The target is archaeal ribonuclease P protein component 4: MSKKRKRRIAKNRIRILFEEAKKAALADELERADRYVELARKIGMKHNVSLPSKYKRRFCKNCYSYLHPGRSCRVRLKDGILVSRCSGCGTINRYGYEDDEKNNQR

The starting antibody Fv, its heavy (HC) and light (LC) chains each numbered sequentially: VH: EVQLVESGGGLVQPGGSLRLSCAASGFMSARAIMHWVRQAPGKGLEWVASILTHDGSTSYADSVKGRFTISADTSKNTAYLQMNSLRAEDTAVYYCARSTSTFTESGGISYRPNYWGQGTLVTVSS VL: DIQMTQSPSSLSASVGDRVTITCRASQSISSDLAWYQQKPGKAPKLLIYSASTLKSGVPSRFSGSRSGTDFTLTISSLQPEDFATYYCQQTYNPSLTFGQGTKVEIK

Here is the predicted structure of the unmutated complex.
């Protein structure tokens, strides 16, 4: 199996895992959502696949907990920066609006 | 579903030591908070100790400070309670409990237990 | 530490009765209070959290309310399976203090 095909399969598995993480979080099963993030990160590391920024924003950069606004993170806007505080470790994750617009246009 | 199973209870003399274990069937994430809660025969529930998994910080009831130590090993999905200098008043069923750290509507962190074990009996008597 | 004063310590009731149990916190804990049901030989079962939110699968005859530092658990029409001991617990900080418990017995 070619390296390119293995990476394509890994990208699809990562997508599915983040879909399952969202479903788990909506069902108030946040630790299961955390497990799906862990699995997706392991797949990315194994196949040298960088996680897209849209998925990187769905987990804490410090503790890797799944971030679900209102439950596992608090999100606010400050000076054009999106600020997300993790309930698990308290880490503040910051994202720029311009970066969001650029990523959403893909 | 997460299942918690306590072990290590038994009969011990005053001044003795015991180590309780709480094995979890599910993934222990950084947001997990582990607790020990005890119940003396015929009495109510008494919180004993808590550990926050993400940084290892601990809290203890005044009645056990300096004698009991809570710890967790996330690679084994297990929490522990080391009990030293045991006294007769420590006789109880010891429950393991687990919280998932989330925000409340008021903006604070919820520390409520989501899961409970079945308990393990510790008897301290001569 | 936050003290939880629960009353009454016991009560007798018949099937169909309305039952009310109260808890008072020694300081403000916002709505960070949980109610548990415990049957003999079993671990506590969560009924209500955040003072008034029913856990999934808990019958609607259970309700919780808050007035300042006073919290109330109500069972609107007592059923045979509701004879148990009930505990309140503050969930405001990691020192998870419980009320003394209320034993609900069949009359």
């Amino acid at each position: 199996m070619s390296k390119k095909r293995k990476r394509r399969i890994a990208k699809n598995r990562i997508r599915i895992l983040f879909e399952e993480a969202k479903k788990a979080a909506l069902a108030d099963e946040l630790e299961r959502a955390d497990r799906y993030v862990e699995l997706a990160r392991k797949i990315g590391m194994k196949h040298n696949v960088s996680l897209p920024s849209k998925y990187k924003r769905r987990f804490c950069k410090n503790c890797y907990s799944y971030l679900h606004p209102g439950r596992s993170c608090r999100v606010r806007l400050k000076d054009g920066i999106l600020v997300s505080r993790c309930s698990g470790c308290g880490t503040i994750n910051r994202y720029g609006y311009e970066d969001d617009e650029k990523n959403n246009q893909r | 579903e997460v299942q918690l199973v306590e072990s290590g209870g038994g009969l011990v003399q005053p001044g003795g030591s015991l180590r309780l274990s709480c094995a979890a069937s599910g993934f222990m994430s950084a947001r997990a908070i582990m607790h020990w809660v005890r119940q003396a025969p015929g009495k109510g529930l008494e919180w004993v100790a808590s550990i926050l998994t993400h940084d290892g910080s601990t809290s203890y009831a005044d009645s056990v400070k300096g004698r009991f130590t809570i710890s967790a090993d996330t690679s084994k999905n297990t929490a522990y309670l080391q009990m030293n200098s045991l006294r007769a008043e420590d006789t109880a069923v010891y429950y393991c409990a687990r919280s998932t750290s989330t925000f409340t509507e008021s903006g604070g962190i919820s520390y409520r237990p989501n899961y409970w074990g079945q308990g393990t009996l510790v008897t301290v008597s001569s | 530490d936050i003290q939880m004063t629960q009353s009454p310590s016991s009560l007798s009731a018949s099937v169909g009765d309305r039952v009310t149990i109260t808890c008072r916190a020694s300081q403000s804990i916002s709505s960070d209070l949980a109610w548990y049901q415990q049957k003999p030989g079993k671990a506590p079962k969560l009924l209500i959290y955040s003072a008034s939110t029913l856990k999934s699968g808990v019958p609607s005859r259970f309700s919780g309310s808050r007035s300042g530092t006073d919290f109330t658990l109500t069972i609107s029409s007592l059923q045979p399976e509701d004879f148990a001991t009930y505990y309140c617990q503050q969930t405001y900080n990691p020192s998870l203090t419980f009320g003394q418990g209320t034993k609900v017995e069949i009359k």

All structures and binding effects here are computed, not measured, and may be mistaken.

## Round 1

HC Phe27 lies against target Asp34, Arg35 and Glu38, and HC Arg98 forms a salt bridge with target Glu31. HC Phe103 rests on target residues 72–74 and 85–87. What follows from Phe27 to Leu, Arg98 to Met and Phe103 to Tyr?

Prediction: Binding is sharply reduced, with no reliable pose. Losing a charge pair while altering two packing residues probably costs too much.

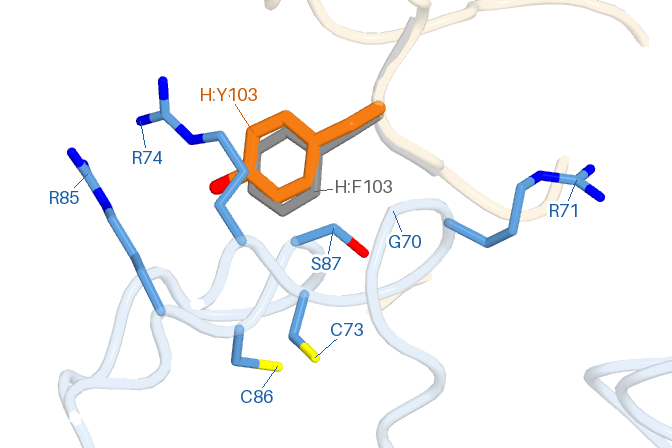
HC Phe103 to Tyr near target Arg71, Arg74 and Arg85, with the old side chain gray, the new orange and the target blue. Each close-up shows one of several predicted models, with close polar atoms joined by dashes; the text counts only contacts that most of the models share.

## Round 2

HC His54 touches target Gly88 and Cys89, hydrogen-bonding to the Gly88 backbone. HC Thr104's backbone bonds to target Arg74, while HC Asn114 has no stable contact. How do His54 to Phe, Thr104 to Ser and Asn114 to Lys fare?

Prediction: Binding is improved, making this the template. Phe54 packs against target Cys63 and Cys89, Lys114 pairs with target Asp28, and Ser104 lacks steady contact. Nonpolar packing and the new salt bridge plausibly outweigh the lost hydrogen bonds.

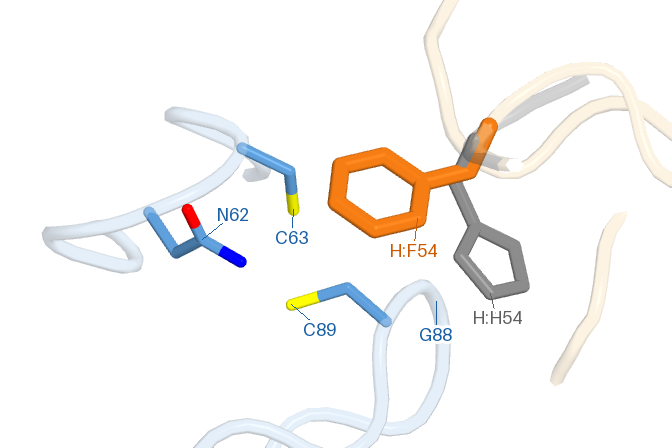
HC His54 to Phe beside target Cys63, Gly88 and Cys89.

## Round 3

HC Ala32 grazes target Glu31, and HC Phe54 covers the two target cysteines. What about Ala32 to Asn with Phe54 to Ile?

Prediction: Binding is reduced. Ile54 still reaches both cysteines and Asn32 bonds to Glu31, but HC Ser29 loses its hydrogen bonds to that glutamate. Asn32 may simply displace an existing partner.

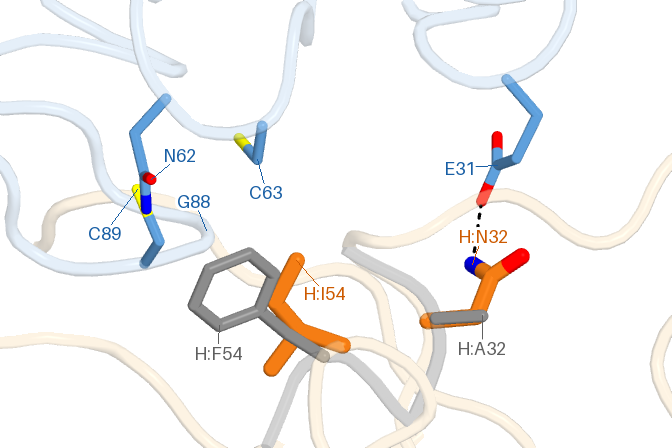
HC Phe54 to Ile and Ala32 to Asn, with target Glu31, Cys63 and Cys89.

## Round 4

HC Phe103 combines broad packing with a backbone bond to target Arg71. What if Phe103 to Ser accompanies Ala32 to Asn, again beside target Glu31?

Prediction: The pair reduces binding. Ser103 keeps the backbone bond and adds one to target Cys73, but the ring's packing disappears, a likely cost. Asn32 again bonds to Glu31 as HC Ser29 lets go.

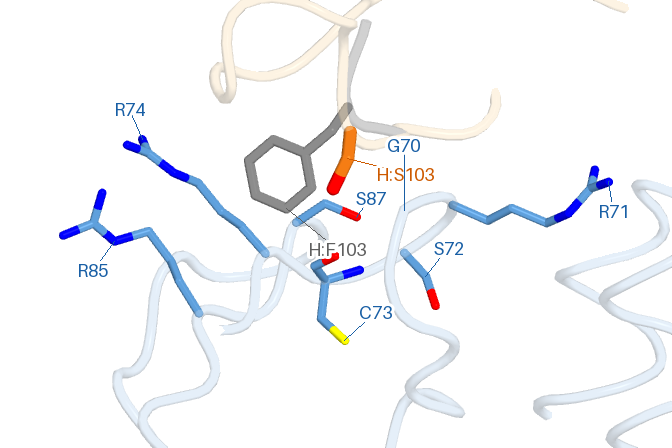
HC Phe103 to Ser near target Arg71, Cys73 and Arg85.

## Round 5

HC Arg31 forms a salt bridge with target Asp34 and hydrogen bonds to target Ser87 and the Tyr66 backbone. HC Phe27 leans on the Asp34 helix. Where do Phe27 to Ser and Arg31 to Asp lead?

Prediction: Binding is greatly reduced, and the placement becomes uncertain. Asp31 would face like charges, and serine cannot replace a ring's surface.

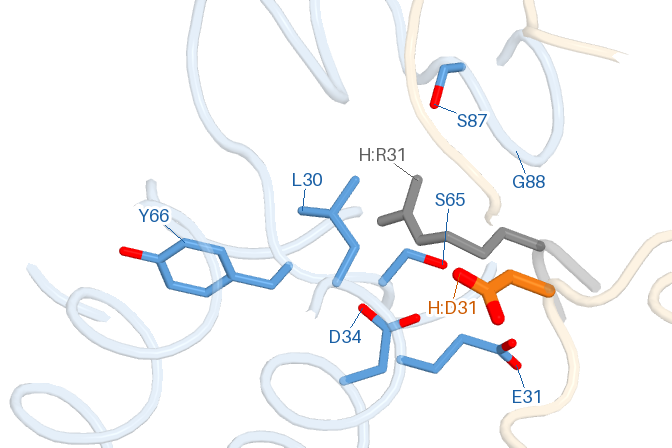
HC Arg31 to Asp, overlaid on the template's pose, near target Glu31, Asp34 and Tyr66.

## Round 6

HC Ser29 hydrogen-bonds to target Glu31 and Asp34, HC Arg31 pairs with Asp34, and HC Thr100 bonds to Glu31 beside target Leu30. What comes of Ser29 to Gln, Arg31 to Ile and Thr100 to Phe?

Prediction: Binding is heavily reduced, without a dependable pose. Isoleucine and phenylalanine probably deprive these acids of polar partners.

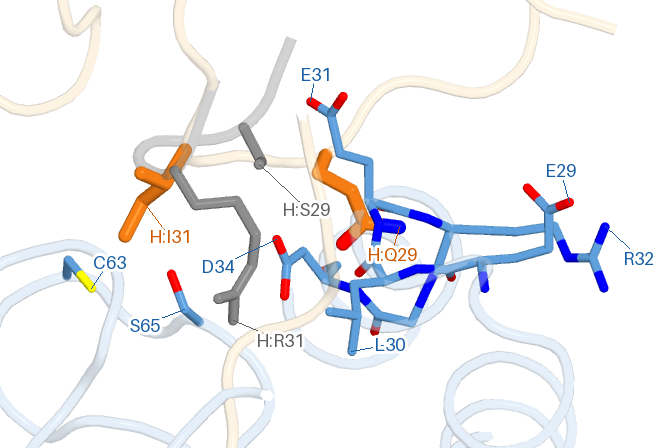
HC Arg31 to Ile and Ser29 to Gln, overlaid on the template's pose, near target Glu31 and Asp34.

## Round 7

HC Ser101 hydrogen-bonds to target Ser87, which HC Phe103 also touches. LC Asp32 has no lasting contact. What do HC Ser101 to Tyr, HC Phe103 to Tyr and LC Asp32 to Phe do?

Prediction: They strongly reduce binding, leaving no credible pose. Tyr101 may crowd the close approach to Ser87, and Tyr103 also appeared in round 1's setback.

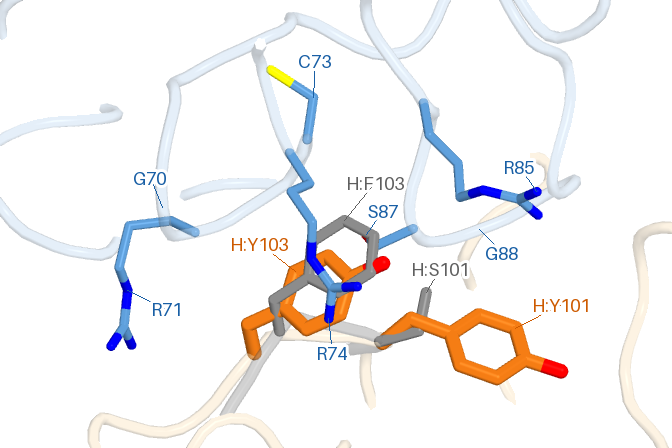
HC Phe103 to Tyr and Ser101 to Tyr near target Arg74, Arg85 and Ser87.

## Round 8

HC Arg98 pairs with target Glu31, HC Phe103 packs broadly, and HC Gly107 skims target Arg74 and Arg85. How does the template respond to Arg98 to Asp, Phe103 to Trp and Gly107 to Asp?

Prediction: Binding is much reduced, and the docking is unresolved. Asp98 would be expected to repel Glu31, while tryptophan may fit Phe103's site poorly.

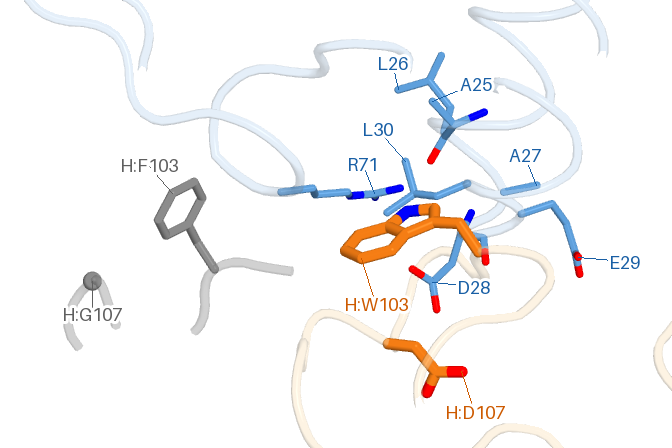
HC Phe103 to Trp and Gly107 to Asp, overlaid on the template's pose, with target Asp28, Leu30 and Arg71.

## Round 9

HC Ser29 and Arg31 both engage target Glu31 and Asp34. What happens with Ser29 to Val and Arg31 to Lys?

Prediction: Binding is severely reduced, with no trustworthy pose. Valine lacks serine's hydroxyl, and lysine, though positive, probably cannot reproduce arginine's spread of hydrogen bonds.

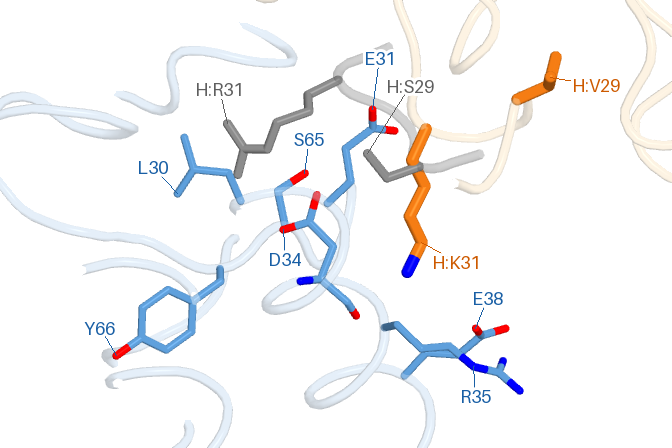
HC Arg31 to Lys and Ser29 to Val, overlaid on the template's pose, near target Glu31, Asp34 and Tyr66.

## Round 10

Neither HC Leu52 nor HC Arg112 holds a steady target contact. What is the effect of Leu52 to Arg and Arg112 to Glu?

Prediction: Binding is improved, and both mutations enter the template. Arg52 hydrogen-bonds to the backbone of target Gly88, and Glu112 forms a salt bridge with target Arg71, which HC Thr102 now also bonds to. Giving idle positions complementary partners likely explains the gain.

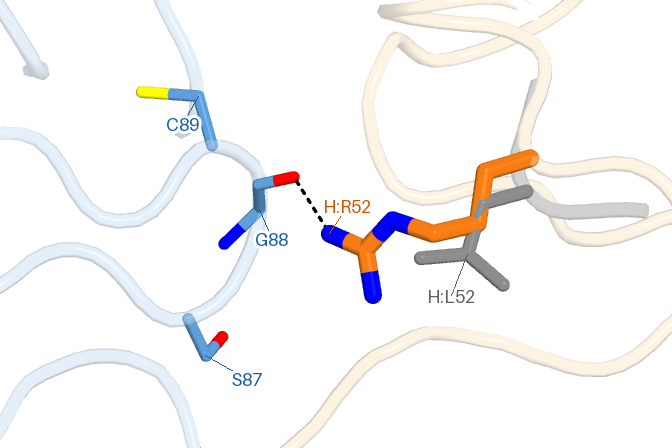
HC Leu52 to Arg beside target Ser87, Gly88 and Cys89.

## Round 11

HC Phe27 sits on target Asp34, Arg35 and Glu38, and HC Ser101 bonds to target Ser87. How do Phe27 to Trp and Ser101 to Phe turn out?

Prediction: Binding is sharply reduced, and no clear pose emerges. As in round 7, a ring at 101 may be too bulky, although Trp27 could also contribute.

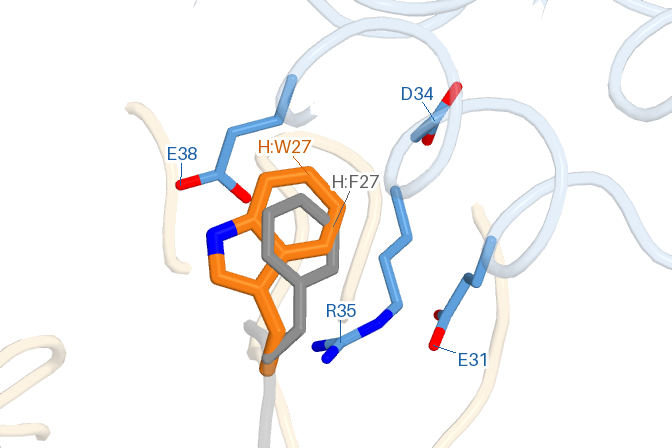
HC Phe27 to Trp near target Asp34, Arg35 and Glu38.

## Round 12

HC Thr102 touches target Leu30 and bonds to target Arg71, while HC Gly107 brushes target Arg74. LC Tyr49 lies against Arg71 and hydrogen-bonds to target Asp28. What results from HC Thr102 to Trp, HC Gly107 to Ser and LC Tyr49 to Phe?

Prediction: Binding is greatly reduced, with the placement in doubt. Two bonding hydroxyls vanish, and tryptophan may crowd Arg71.

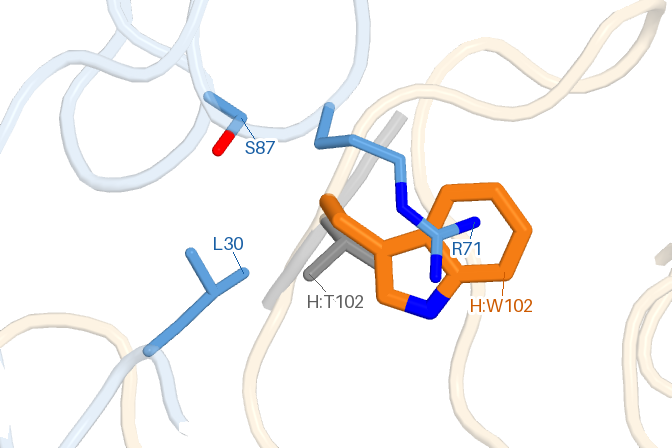
HC Thr102 to Trp near target Leu30, Arg71 and Ser87.

## Round 13

HC Thr102 sits between target Leu30 and Arg71, whereas HC Pro113 and LC Asn93 have no regular contact. What about HC Thr102 to Ser, HC Pro113 to Leu and LC Asn93 to Ser?

Prediction: The three together improve binding and become the template. Ser102 keeps the Arg71 hydrogen bond but leaves Leu30, and the other two gain no partners. The contacts do not explain this improvement.

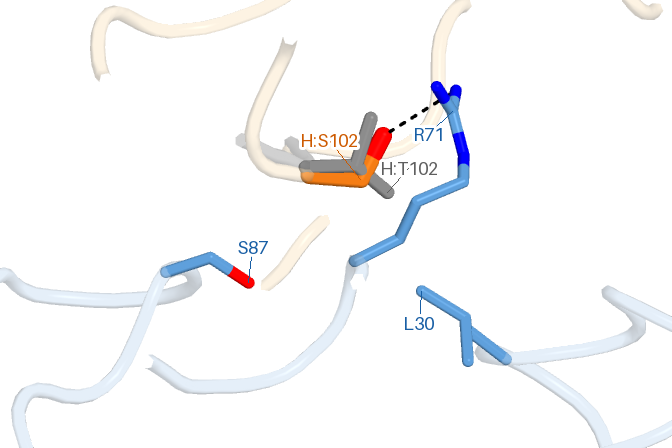
HC Thr102 to Ser near target Leu30, Arg71 and Ser87.

## Round 14

HC Gly107 grazes target Arg85, HC Tyr115 lightly meets target Glu29 and Glu31, and LC Tyr49 links target Asp28 and Arg71. Where do HC Gly107 to Val, HC Tyr115 to His and LC Tyr49 to Asp take us?

Prediction: Binding is strongly reduced. Val107 only brushes target Arg74, while His115 and Asp49 hold no stable contacts. Losing Tyr49's hydrogen bond and packing is a plausible cause.

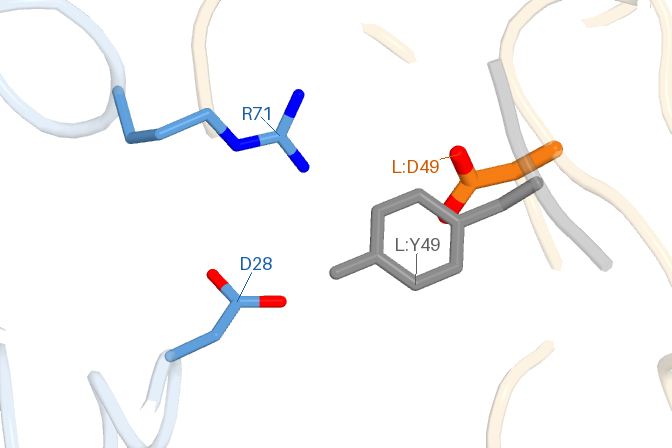
LC Tyr49 to Asp near target Asp28 and Arg71.

## Round 15

HC Arg98 pairs with target Glu31, and HC Phe103 packs around target Arg74 and Arg85. HC Ser104's backbone now bonds to Arg74. What follows from Arg98 to Val, Phe103 to Leu and Ser104 to Tyr?

Prediction: Binding is heavily reduced, with no settled pose. The lost salt bridge and aromatic surface are likely contributors.

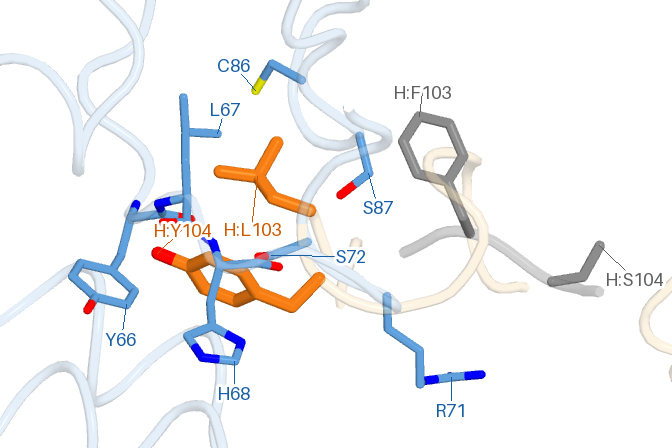
HC Phe103 to Leu and Ser104 to Tyr, overlaid on the template's pose, with target Arg71, Ser72 and Ser87.

## What the predictions favor

The best design combines rounds 2, 10 and 13: VH: EVQLVESGGGLVQPGGSLRLSCAASGFMSARAIMHWVRQAPGKGLEWVASIRTFDGSTSYADSVKGRFTISADTSKNTAYLQMNSLRAEDTAVYYCARSTSSFSESGGISYELKYWGQGTLVTVSS VL: DIQMTQSPSSLSASVGDRVTITCRASQSISSDLAWYQQKPGKAPKLLIYSASTLKSGVPSRFSGSRSGTDFTLTISSLQPEDFATYYCQQTYSPSLTFGQGTKVEIK

Its predicted binding is greatly improved over the start, with moderate confidence in the interface.

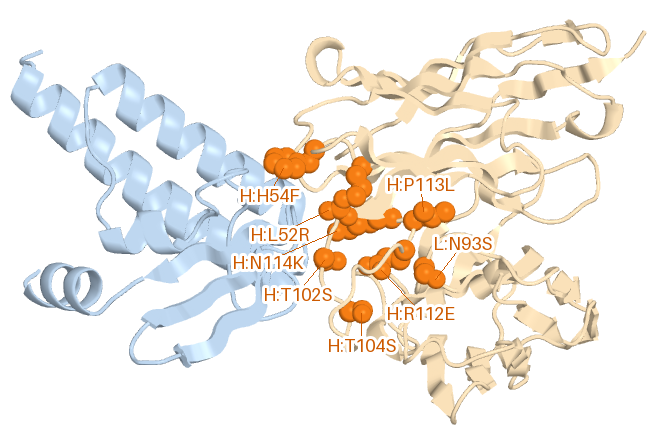
The final complex, target pale blue and binder pale orange, with mutated side chains as orange spheres.

Mutations always came in groups, so individual preferences are inferred. Against the target's acidic helix, the predictions favor arginines at HC 31 and 98, hydroxyls at HC 29 and 100, and phenylalanine at HC 27. Along the target's strands and loops, they favor phenylalanine at HC 103, flanked by small polar residues at 101, 102 and 104.

Around this core, HC Phe54 covers target Cys63 and Cys89, and HC Arg52 reaches the Gly88 backbone. HC Glu112 complements target Arg71, HC Lys114 meets target Asp28 and Glu29, and LC Tyr49 links Asp28 with Arg71.

The predictions argue against removing either core arginine, replacing HC Phe27, HC Phe103 or LC Tyr49, and putting bulky rings at HC 100–102.